Engineer: A phenylalanine sits amid the helices of this site on the bacterial S23 ribosomal protein, our target, and a nanobody is modelled against it.

The target sequence: MRSHRQLTVWQRAIELAFAIYDLTKHFPPDEHFGLTSQLRRAAVSIPSNIAEGQSRDTRGEFRHFLGISRGSLAELQTQLVLAKGLHLGDPTAIDNCESLATEVTLMLIALQNSLPKQ

The starting nanobody: QVQLVESGGSLVQPGGSLRLSCAASGRTFDLRTMGWFRQAPGKEREFVAAITMRLGFTNYADSAKGRFTLSRDNTKNTVYLQMNSLKPDDTAVYYCAATRYYRLTSSFENADYWGQGTQVTVSS

Modelled complex:
């Protein structure tokens, strides 16, 4: 893997981030420093940490940063449950984001399992 | 409302090449992914390739990898499928599909819009 831009999981994480920005674009202004900010921060962190891990010297370091991305995914998934329960945004867009988050999670698990532990 | 119009289907000899086009018109501003499916006689419609419109990320079915290249022209809301090294097994009606969602996964049920199809026939 020579560049993170060629990683399918990175590409999917970028599309998830776009979907999150499209979803939160229409959240009420009261959420500007609430779920809008939190969802966008988590969504940006996921592809950022995949790219950071890919740039490192060892497979162990790569595995570590993929773990950070998985943490941000769990955070984002929790925030989507909250957005759904609070009726924030288009419900179809929330479902699409949840589906993308699940796909990225499965890809991250598979990629981590292909790398040496510790 | 979005309309998809395919073109470029033809009769070609094995080993030949074709370029399919799909032009989207109407309310195209929220299209996120476009792609191609195909259906051979007596078979179910199957995924061929998809491209995301914003950054051009592609996904190909195993049968298409290495032989087909999907590209887009966002100024014309058009996607192109360059098909090389065509085989008789590629004979099918090729359908353009589009969705408002960010997807690279194959799924017929998730496309919002479908074209009428263009016939590709590969025979000696």
């Amino acid at each position: 893997m020579r560049s993170h831009r060629q990683l399918t999981v990175w590409q999917r994480a970028i599309e998830l981030a776009f979907a999150i920005y499209d979803l939160t674009k229409h959240f009420p202004p009261d959420e500007h420093f609430g779920l809008t900010s939190q969802l966008r921060r988590a969504a940006v962190s996921i592809p950022s940490n995949i790219a950071e891990g890919q740039s490192r010297d060892t497979r162990g370091e790569f595995r570590h940063f993929l773990g950070i991305s998985r943490g941000s995914l769990a955070e984002l998934q929790t925030q989507l449950v909250l957005a759904k329960g609070l009726h924030l945004g288009d419900p179809t867009a929330i479902d699409n984001c949840e589906s993308l988050a699940t796909e990225v999670t499965l890809m991250l698990i598979a990629l981590q399992n292909s790398l040496p532990k510790q | 409302q979005v309309q998809l119009v395919e073109s470029g289907g033809s009769l070609v000899q094995p080993g030949g090449s074709l370029r399919l086009s799909c032009a989207a018109s109407g309310r195209t501003f929220d299209l996120r992914t476009m792609g191609w499916f195909r259906q051979a006689p007596g078979k179910e419609r199957e995924f061929v390739a998809a491209i995301t419109m914003r950054l051009g990320f592609t996904n190909y079915a195993d049968s298409a990898k290495g032989r087909f290249t999907l590209s887009r022209d966002n100024t014309k809301n058009t996607v192109y499928l360059q098909m090389n090294s065509l085989k008789p097994d590629d004979t099918a009606v090729y359908y353009c599909a589009a969705t408002r969602y960010y997807r690279l996964t194959s799924s017929f049920e998730n496309a919002d819009y479908w074209g009428q199809g263009t016939q590709v026939t590969v025979s000696s």

Numbering runs sequentially along each chain, without an antibody scheme. What touches what?

Analyst: All structures and outcomes here are computed predictions, not measurements. That phenylalanine is the target's F18, met by the binder's R54 and L55 in CDR2 and Y102 in CDR3. Each round changes the binder and is compared with the template, the best design so far.

Engineer: Binder L55 rests on target F18, and Y101 on target T92 and N96. Is L55M/Y101L likely to make the binder stickier?

Analyst: Yes, likely stickier, and this becomes the template. Both new residues keep the same partners, and binder Y102 now also packs against target D22. The fit may be snugger, but neither change can be credited alone.

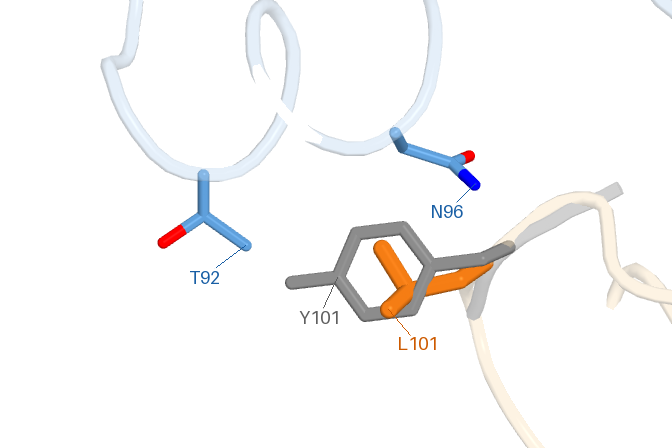
Y101L beside target T92 and N96, with the old side chain gray, the new orange and target residues blue. Throughout, dashed lines are the polar contacts of just the one model drawn; a bond that most other predictions lack is treated as absent in the text.

Engineer: Next is L31I/T52S/M55L. In CDR1, L31 has no steady contact; T52 packs against and hydrogen-bonds to target E15, and M55 meets F18. Does predicted binding rise?

Analyst: No, it stays about flat, so the template stands. S52 only grazes E15, while L55 reaches target I14, E15 and F18. Binder Y102 loses its D22 packing and a backbone hydrogen bond to N96. Gains and losses may cancel.

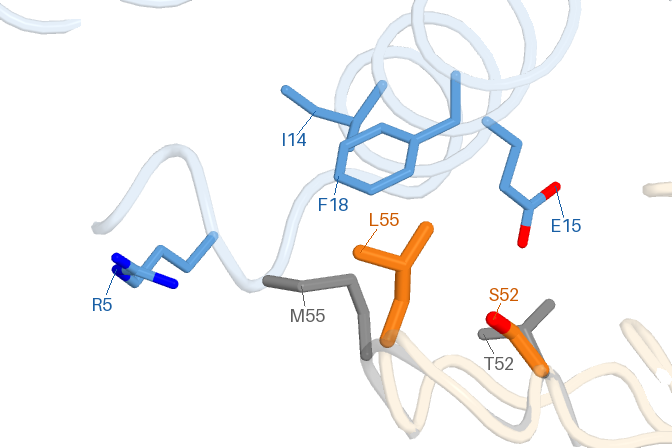
M55L and T52S near target I14, E15 and F18.

Engineer: Say we make M55L/T58D/Y102F. M55 meets target F18 and T58 grazes Q11. Y102 lies across E15, F18, A19 and D22, hydrogen-bonding to D22 and, through its backbone, N96. Gain, loss or no real change?

Analyst: A large predicted loss, with no reliable placement of the binder. Removing the tyrosine hydroxyl or adding an acid near an acidic surface could each hurt.

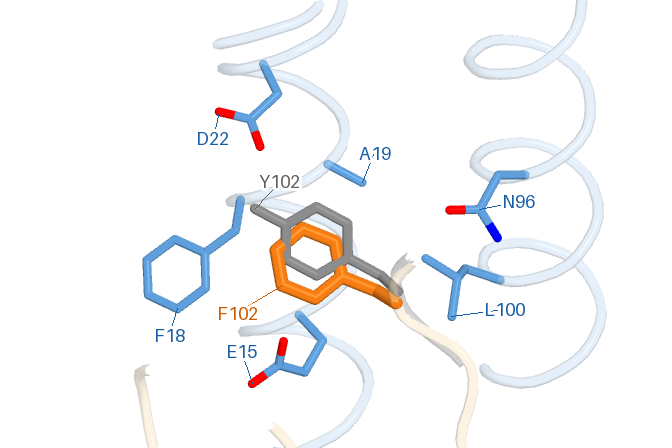
Y102F, laid onto the earlier pose, near target F18, A19 and D22.

Engineer: Is Y102L alone, replacing that ring over target E15, F18 and A19, likely to make it stickier?

Analyst: No, likely far less sticky, and the pose becomes uncertain. Leucine is still hydrophobic, so this spot probably needs a broad ring, perhaps with a polar edge.

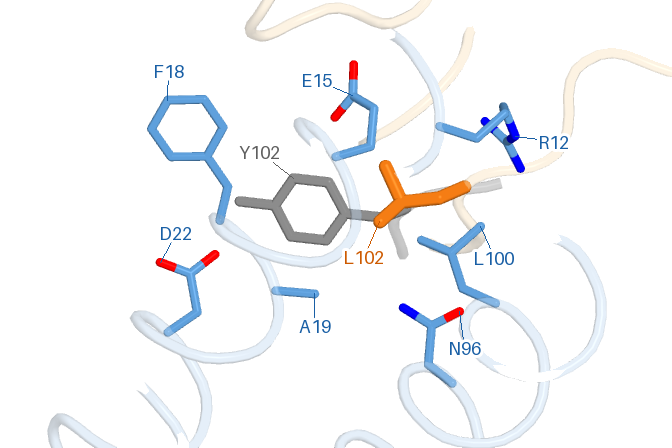
Y102L near target E15, F18, A19 and D22.

Engineer: Binder R32 forms a salt bridge with target D22, R103 brushes N96, and L104 leans on R12. Does predicted binding rise after R32F/R103E/L104V?

Analyst: No, it falls sharply, leaving no dependable pose. Removing two positive charges and adding a negative one plausibly suits this acidic face badly, though valine may contribute.

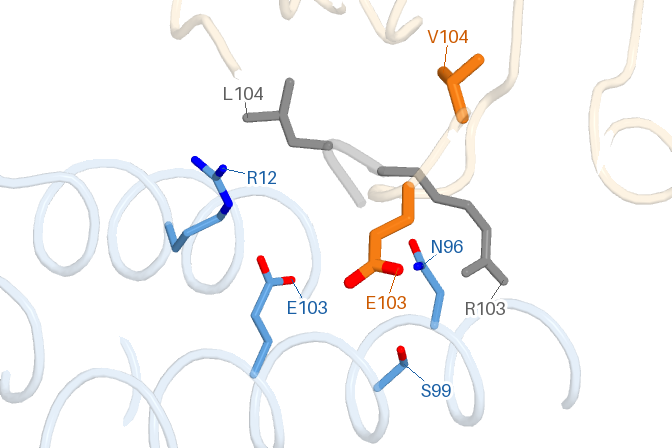
L104V and R103E, laid onto the earlier pose, near target R12, N96 and E103.

Engineer: Say we make only L104Q, at the leucine against target R12. Gain, loss or neither?

Analyst: No real change is predicted, and the template stays. Glutamine also packs against R12, suggesting that this position need not be hydrophobic.

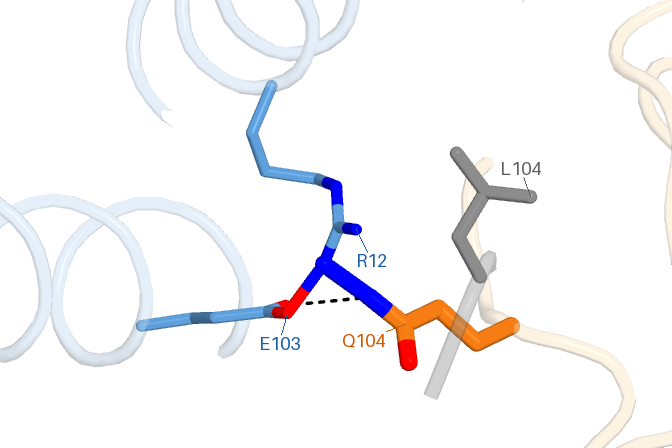
L104Q near target R12 and E103.

Engineer: Binder F57 covers target W10, Q11, I14 and E15, while N59 grazes R12. Is F57H/N59L likely to be stickier?

Analyst: No, likely much less sticky, with no trustworthy pose. A smaller, more polar ring may cover W10 and I14 poorly, but N59L could share the blame.

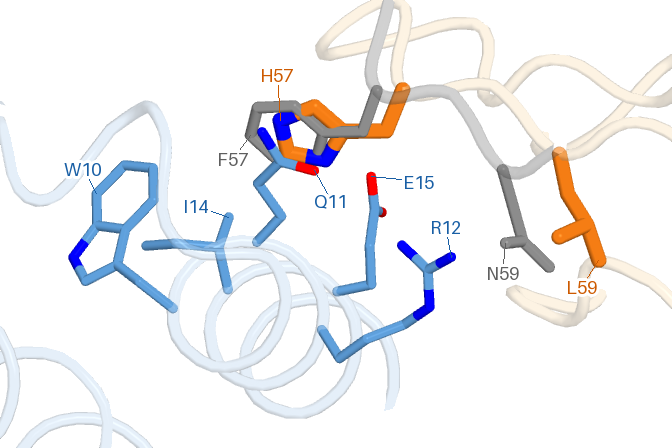
F57H and N59L near target W10, Q11, R12 and I14.

Engineer: Consider R54G/L101Q/T105D. R54 rests on target F18, L101 on T92 and N96, and T105 brushes E103. Does modelled binding rise?

Analyst: No, it falls steeply. Q101 hydrogen-bonds to N96 but leaves T92, G54 has no steady contact, and D105 puts an acid beside target E103. Binder T52 and Y102 lose their hydrogen bonds to E15 and D22. Lost packing and charge repulsion are both plausible causes.

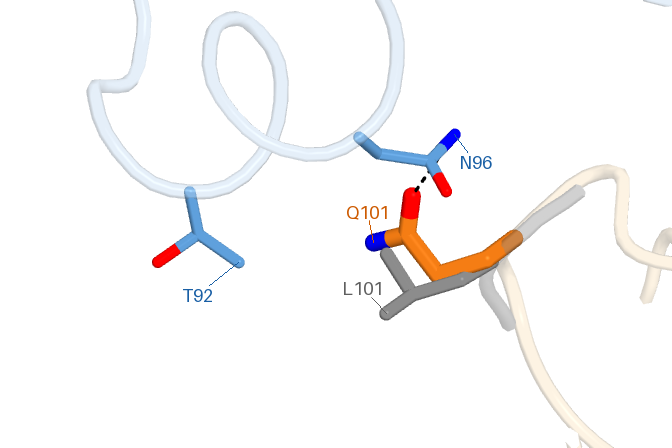
L101Q beside target T92 and N96.

Engineer: Say we make R32N/Y102W, replacing the arginine paired with target D22 and the tyrosine over F18. Gain, loss or neither?

Analyst: A predicted loss. Tryptophan keeps most of the tyrosine's contacts, including both hydrogen bonds, while N32 scarcely reaches D22. The missing salt bridge is a natural suspect, though the bulkier ring may also cost something.

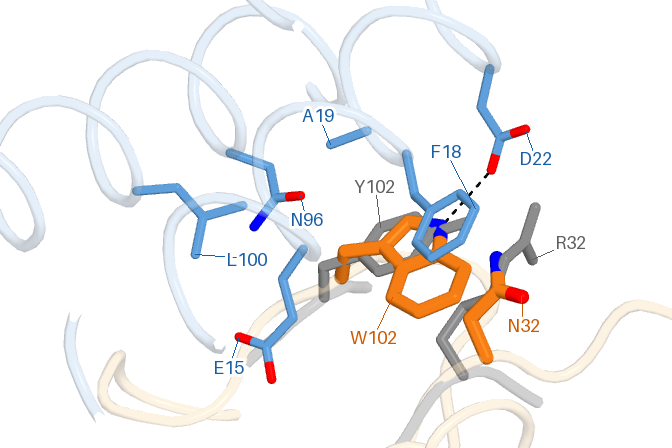
Y102W and R32N near target F18, A19 and D22.

Engineer: Binder R54 and Y102 both touch target F18, and F57 covers W10 and I14. Is R54Y/F57R/Y102R likely to be stickier?

Analyst: No, likely far less sticky, and the binder has no convincing placement. Arginines probably cannot replace the two rings' packing, even near acids, although R54Y clouds that reading.

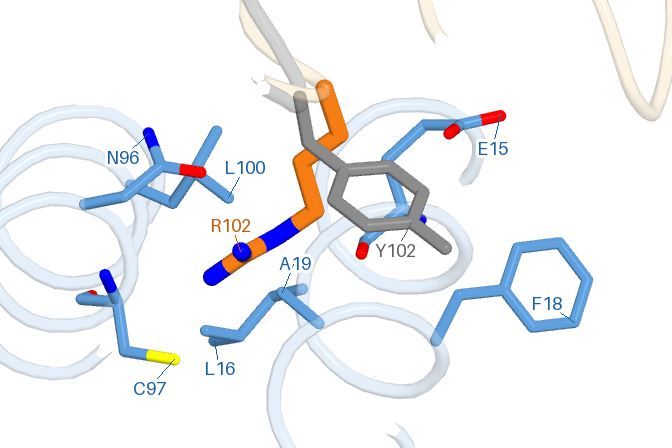
Y102R, laid onto the earlier pose, near target E15, F18 and A19.

Engineer: Does predicted binding rise with T52S alone, at the threonine hydrogen-bonded to target E15?

Analyst: Yes, it rises greatly, giving a new template. Serine only grazes E15, but binder R54 gains a salt bridge to D22. Dropping a methyl group may let CDR2 settle differently. Earlier, L31I or M55L, or both, apparently masked this benefit.

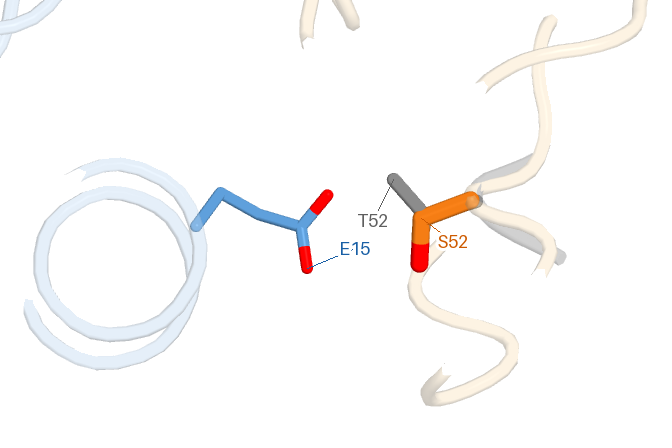
T52S beside target E15.

Engineer: Say we make L31I/L104N. L31 has no steady partner, and L104 leans on target R12. Gain, loss or neither?

Analyst: A large predicted loss. I31 still has no steady contact, and N104 only skims target R12, S99 and E103. Lost packing or an altered CDR1 shape could be responsible; this pair cannot tell us which.

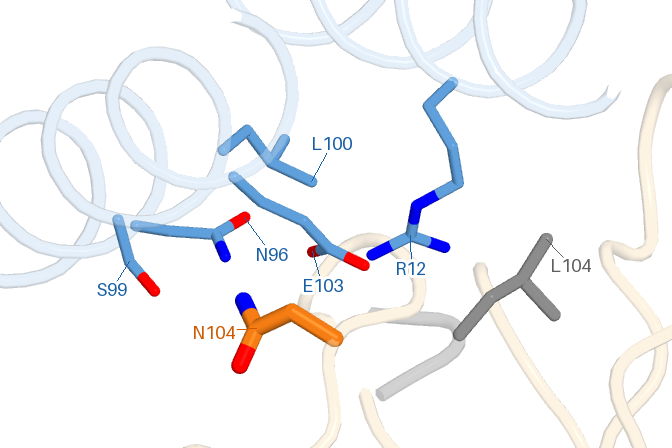
L104N, with the old binder laid onto the new pose, near target R12, S99 and E103.

Engineer: Binder F57 spans target W10 to E15, Y102 spans E15 to D22, and R103 brushes N96 and S99. Is F57Y/Y102D/R103N likely to be stickier?

Analyst: No, likely much less sticky. Y57 packs only against Q11, N103 grazes N96, and D102 loses the ring's packing while bringing negative charge near E15. These losses presumably outweigh a new hydrogen bond from binder S52 to E15.

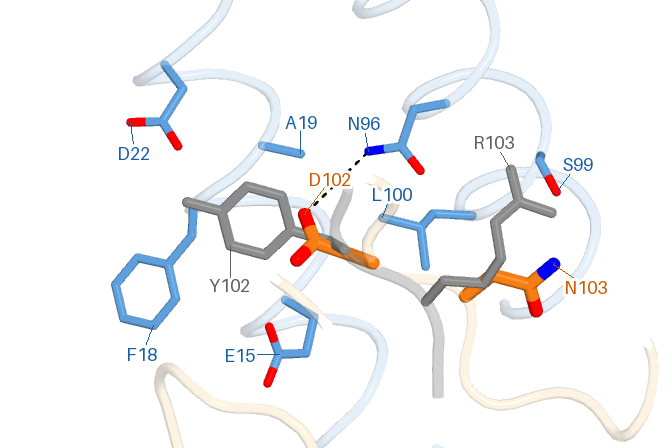
Y102D and R103N near target E15, F18 and N96.

Engineer: Binder N59 only brushes target R12. Does predicted binding rise after N59G?

Analyst: No, it falls. Glycine brushes R12 too, so contacts don't explain it. Extra backbone flexibility is one possibility.

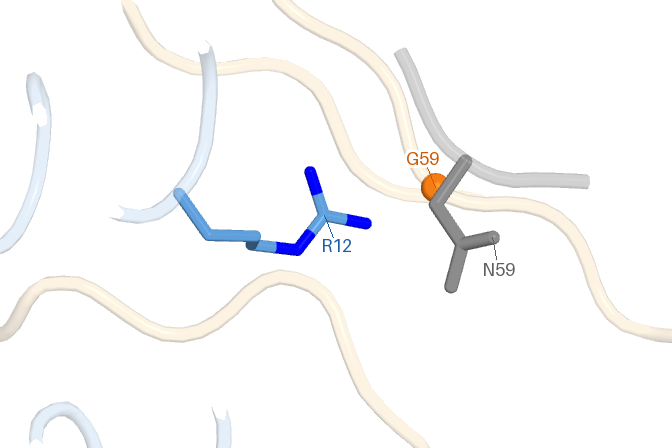
N59G beside target R12.

Engineer: Say we make T99D/L104N/S107G in CDR3. Binder T99 and S107 have no steady contacts, and L104 leans on target R12. Gain, loss or neither?

Analyst: A predicted gain, and this becomes the template. N104 hydrogen-bonds to target S99 and packs against L100. Binder S52 engages E15 and L101 reaches A93, although Y102 lets go of D22. D99 and G107 make no steady contact but may reshape the loop, which could explain why N104 sits differently this time.

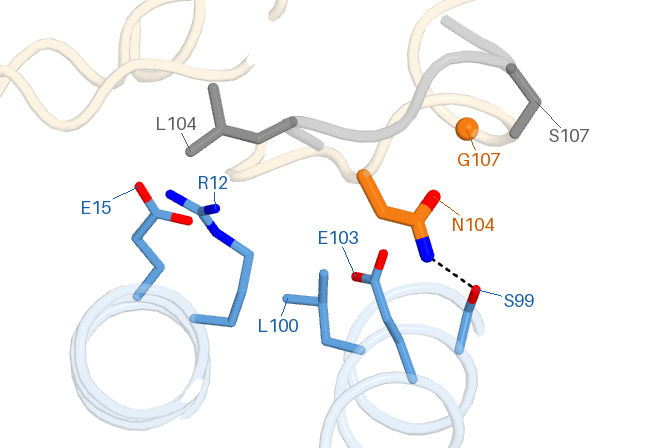
L104N and S107G near target R12, S99 and L100.

Engineer: Binder R32 pairs with target D22, M55 meets F18, and R103 now packs against and hydrogen-bonds to N96. Is R32L/M55H/R103N likely to be stickier?

Analyst: No, likely far less sticky, with no reliable pose. The salt bridge cannot form, and the other two contacts are probably disturbed too, so the cause is unresolved.

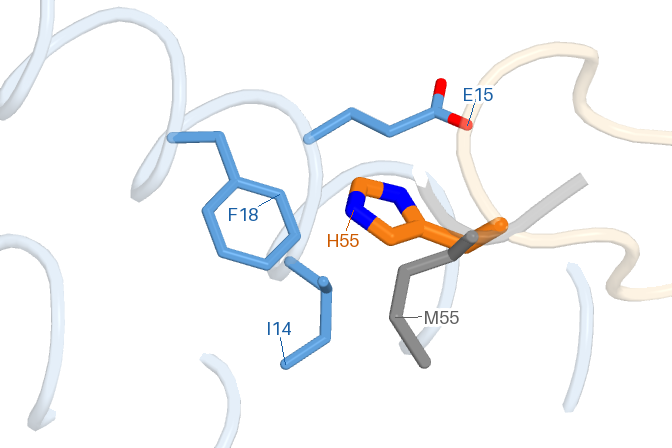
M55H near target I14, E15 and F18.

Engineer: Both binder R32 and R54 form salt bridges with target D22, while R54 and Y102 touch F18. Does predicted binding rise after R32N/R54Y/Y102W?

Analyst: No, it falls sharply. N32 grazes D22, Y54 keeps F18, and binder S52 loses E15. New hydrogen bonds from W102 to D22 and binder S106 to target S99 seemingly cannot make up for both lost salt bridges.

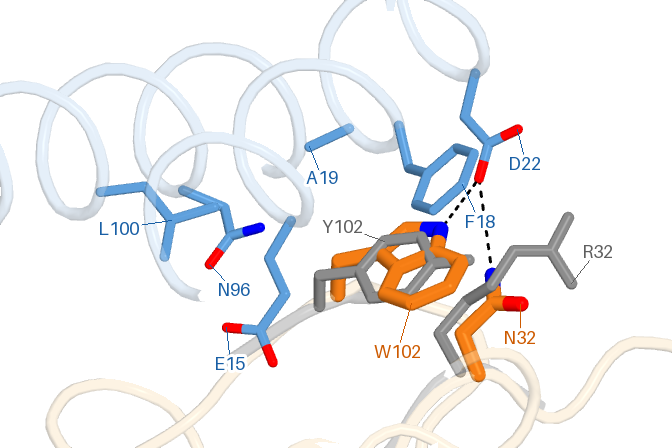
Y102W and R32N near target E15, F18 and D22.

Engineer: Which design comes out best overall?

Analyst: The one carrying T52S/L55M/T99D/Y101L/L104N/S107G. It is predicted to bind far better than the start, with a confidently modelled interface.

Its sequence: QVQLVESGGSLVQPGGSLRLSCAASGRTFDLRTMGWFRQAPGKEREFVAAISMRMGFTNYADSAKGRFTLSRDNTKNTVYLQMNSLKPDDTAVYYCAADRLYRNTSGFENADYWGQGTQVTVSS

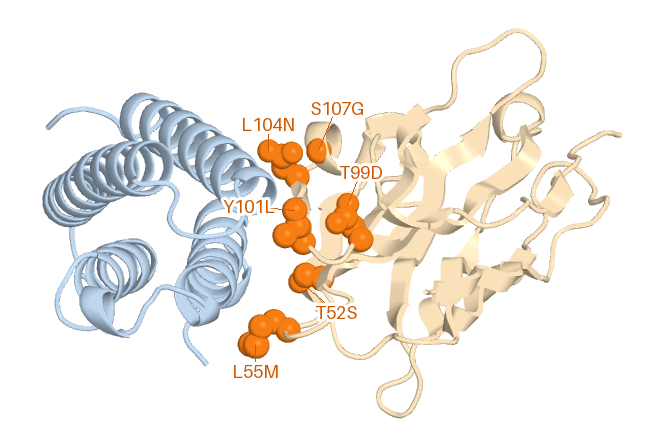
The final complex, with the target pale blue, the binder pale orange and side chains differing from the start as orange spheres.

Engineer: What does this target want from a binder?

Analyst: The predictions favor aromatic packing flanked by positive charge. Binder Y102 covers target E15, F18 and A19, and leucine there fails even alone, though the hydrogen bond to D22 appears dispensable. F57 covers W10, Q11, I14 and E15. Arginines at binder 32 and 54 pair with D22, with R54 and M55 also resting on F18. Small serine at 52, beside E15, is the clearest single gain.

On the target's other helix, they favor binder L101 against T92, A93 and N96, R103 at N96, and N104 at S99 and L100, that asparagine succeeding only alongside D99 and G107.

They disfavor glycine at binder 59, replacing F57 or Y102, removing the arginines, and placing acids near target E15 or E103. Most of those warnings come from combined changes, so individual blame remains uncertain.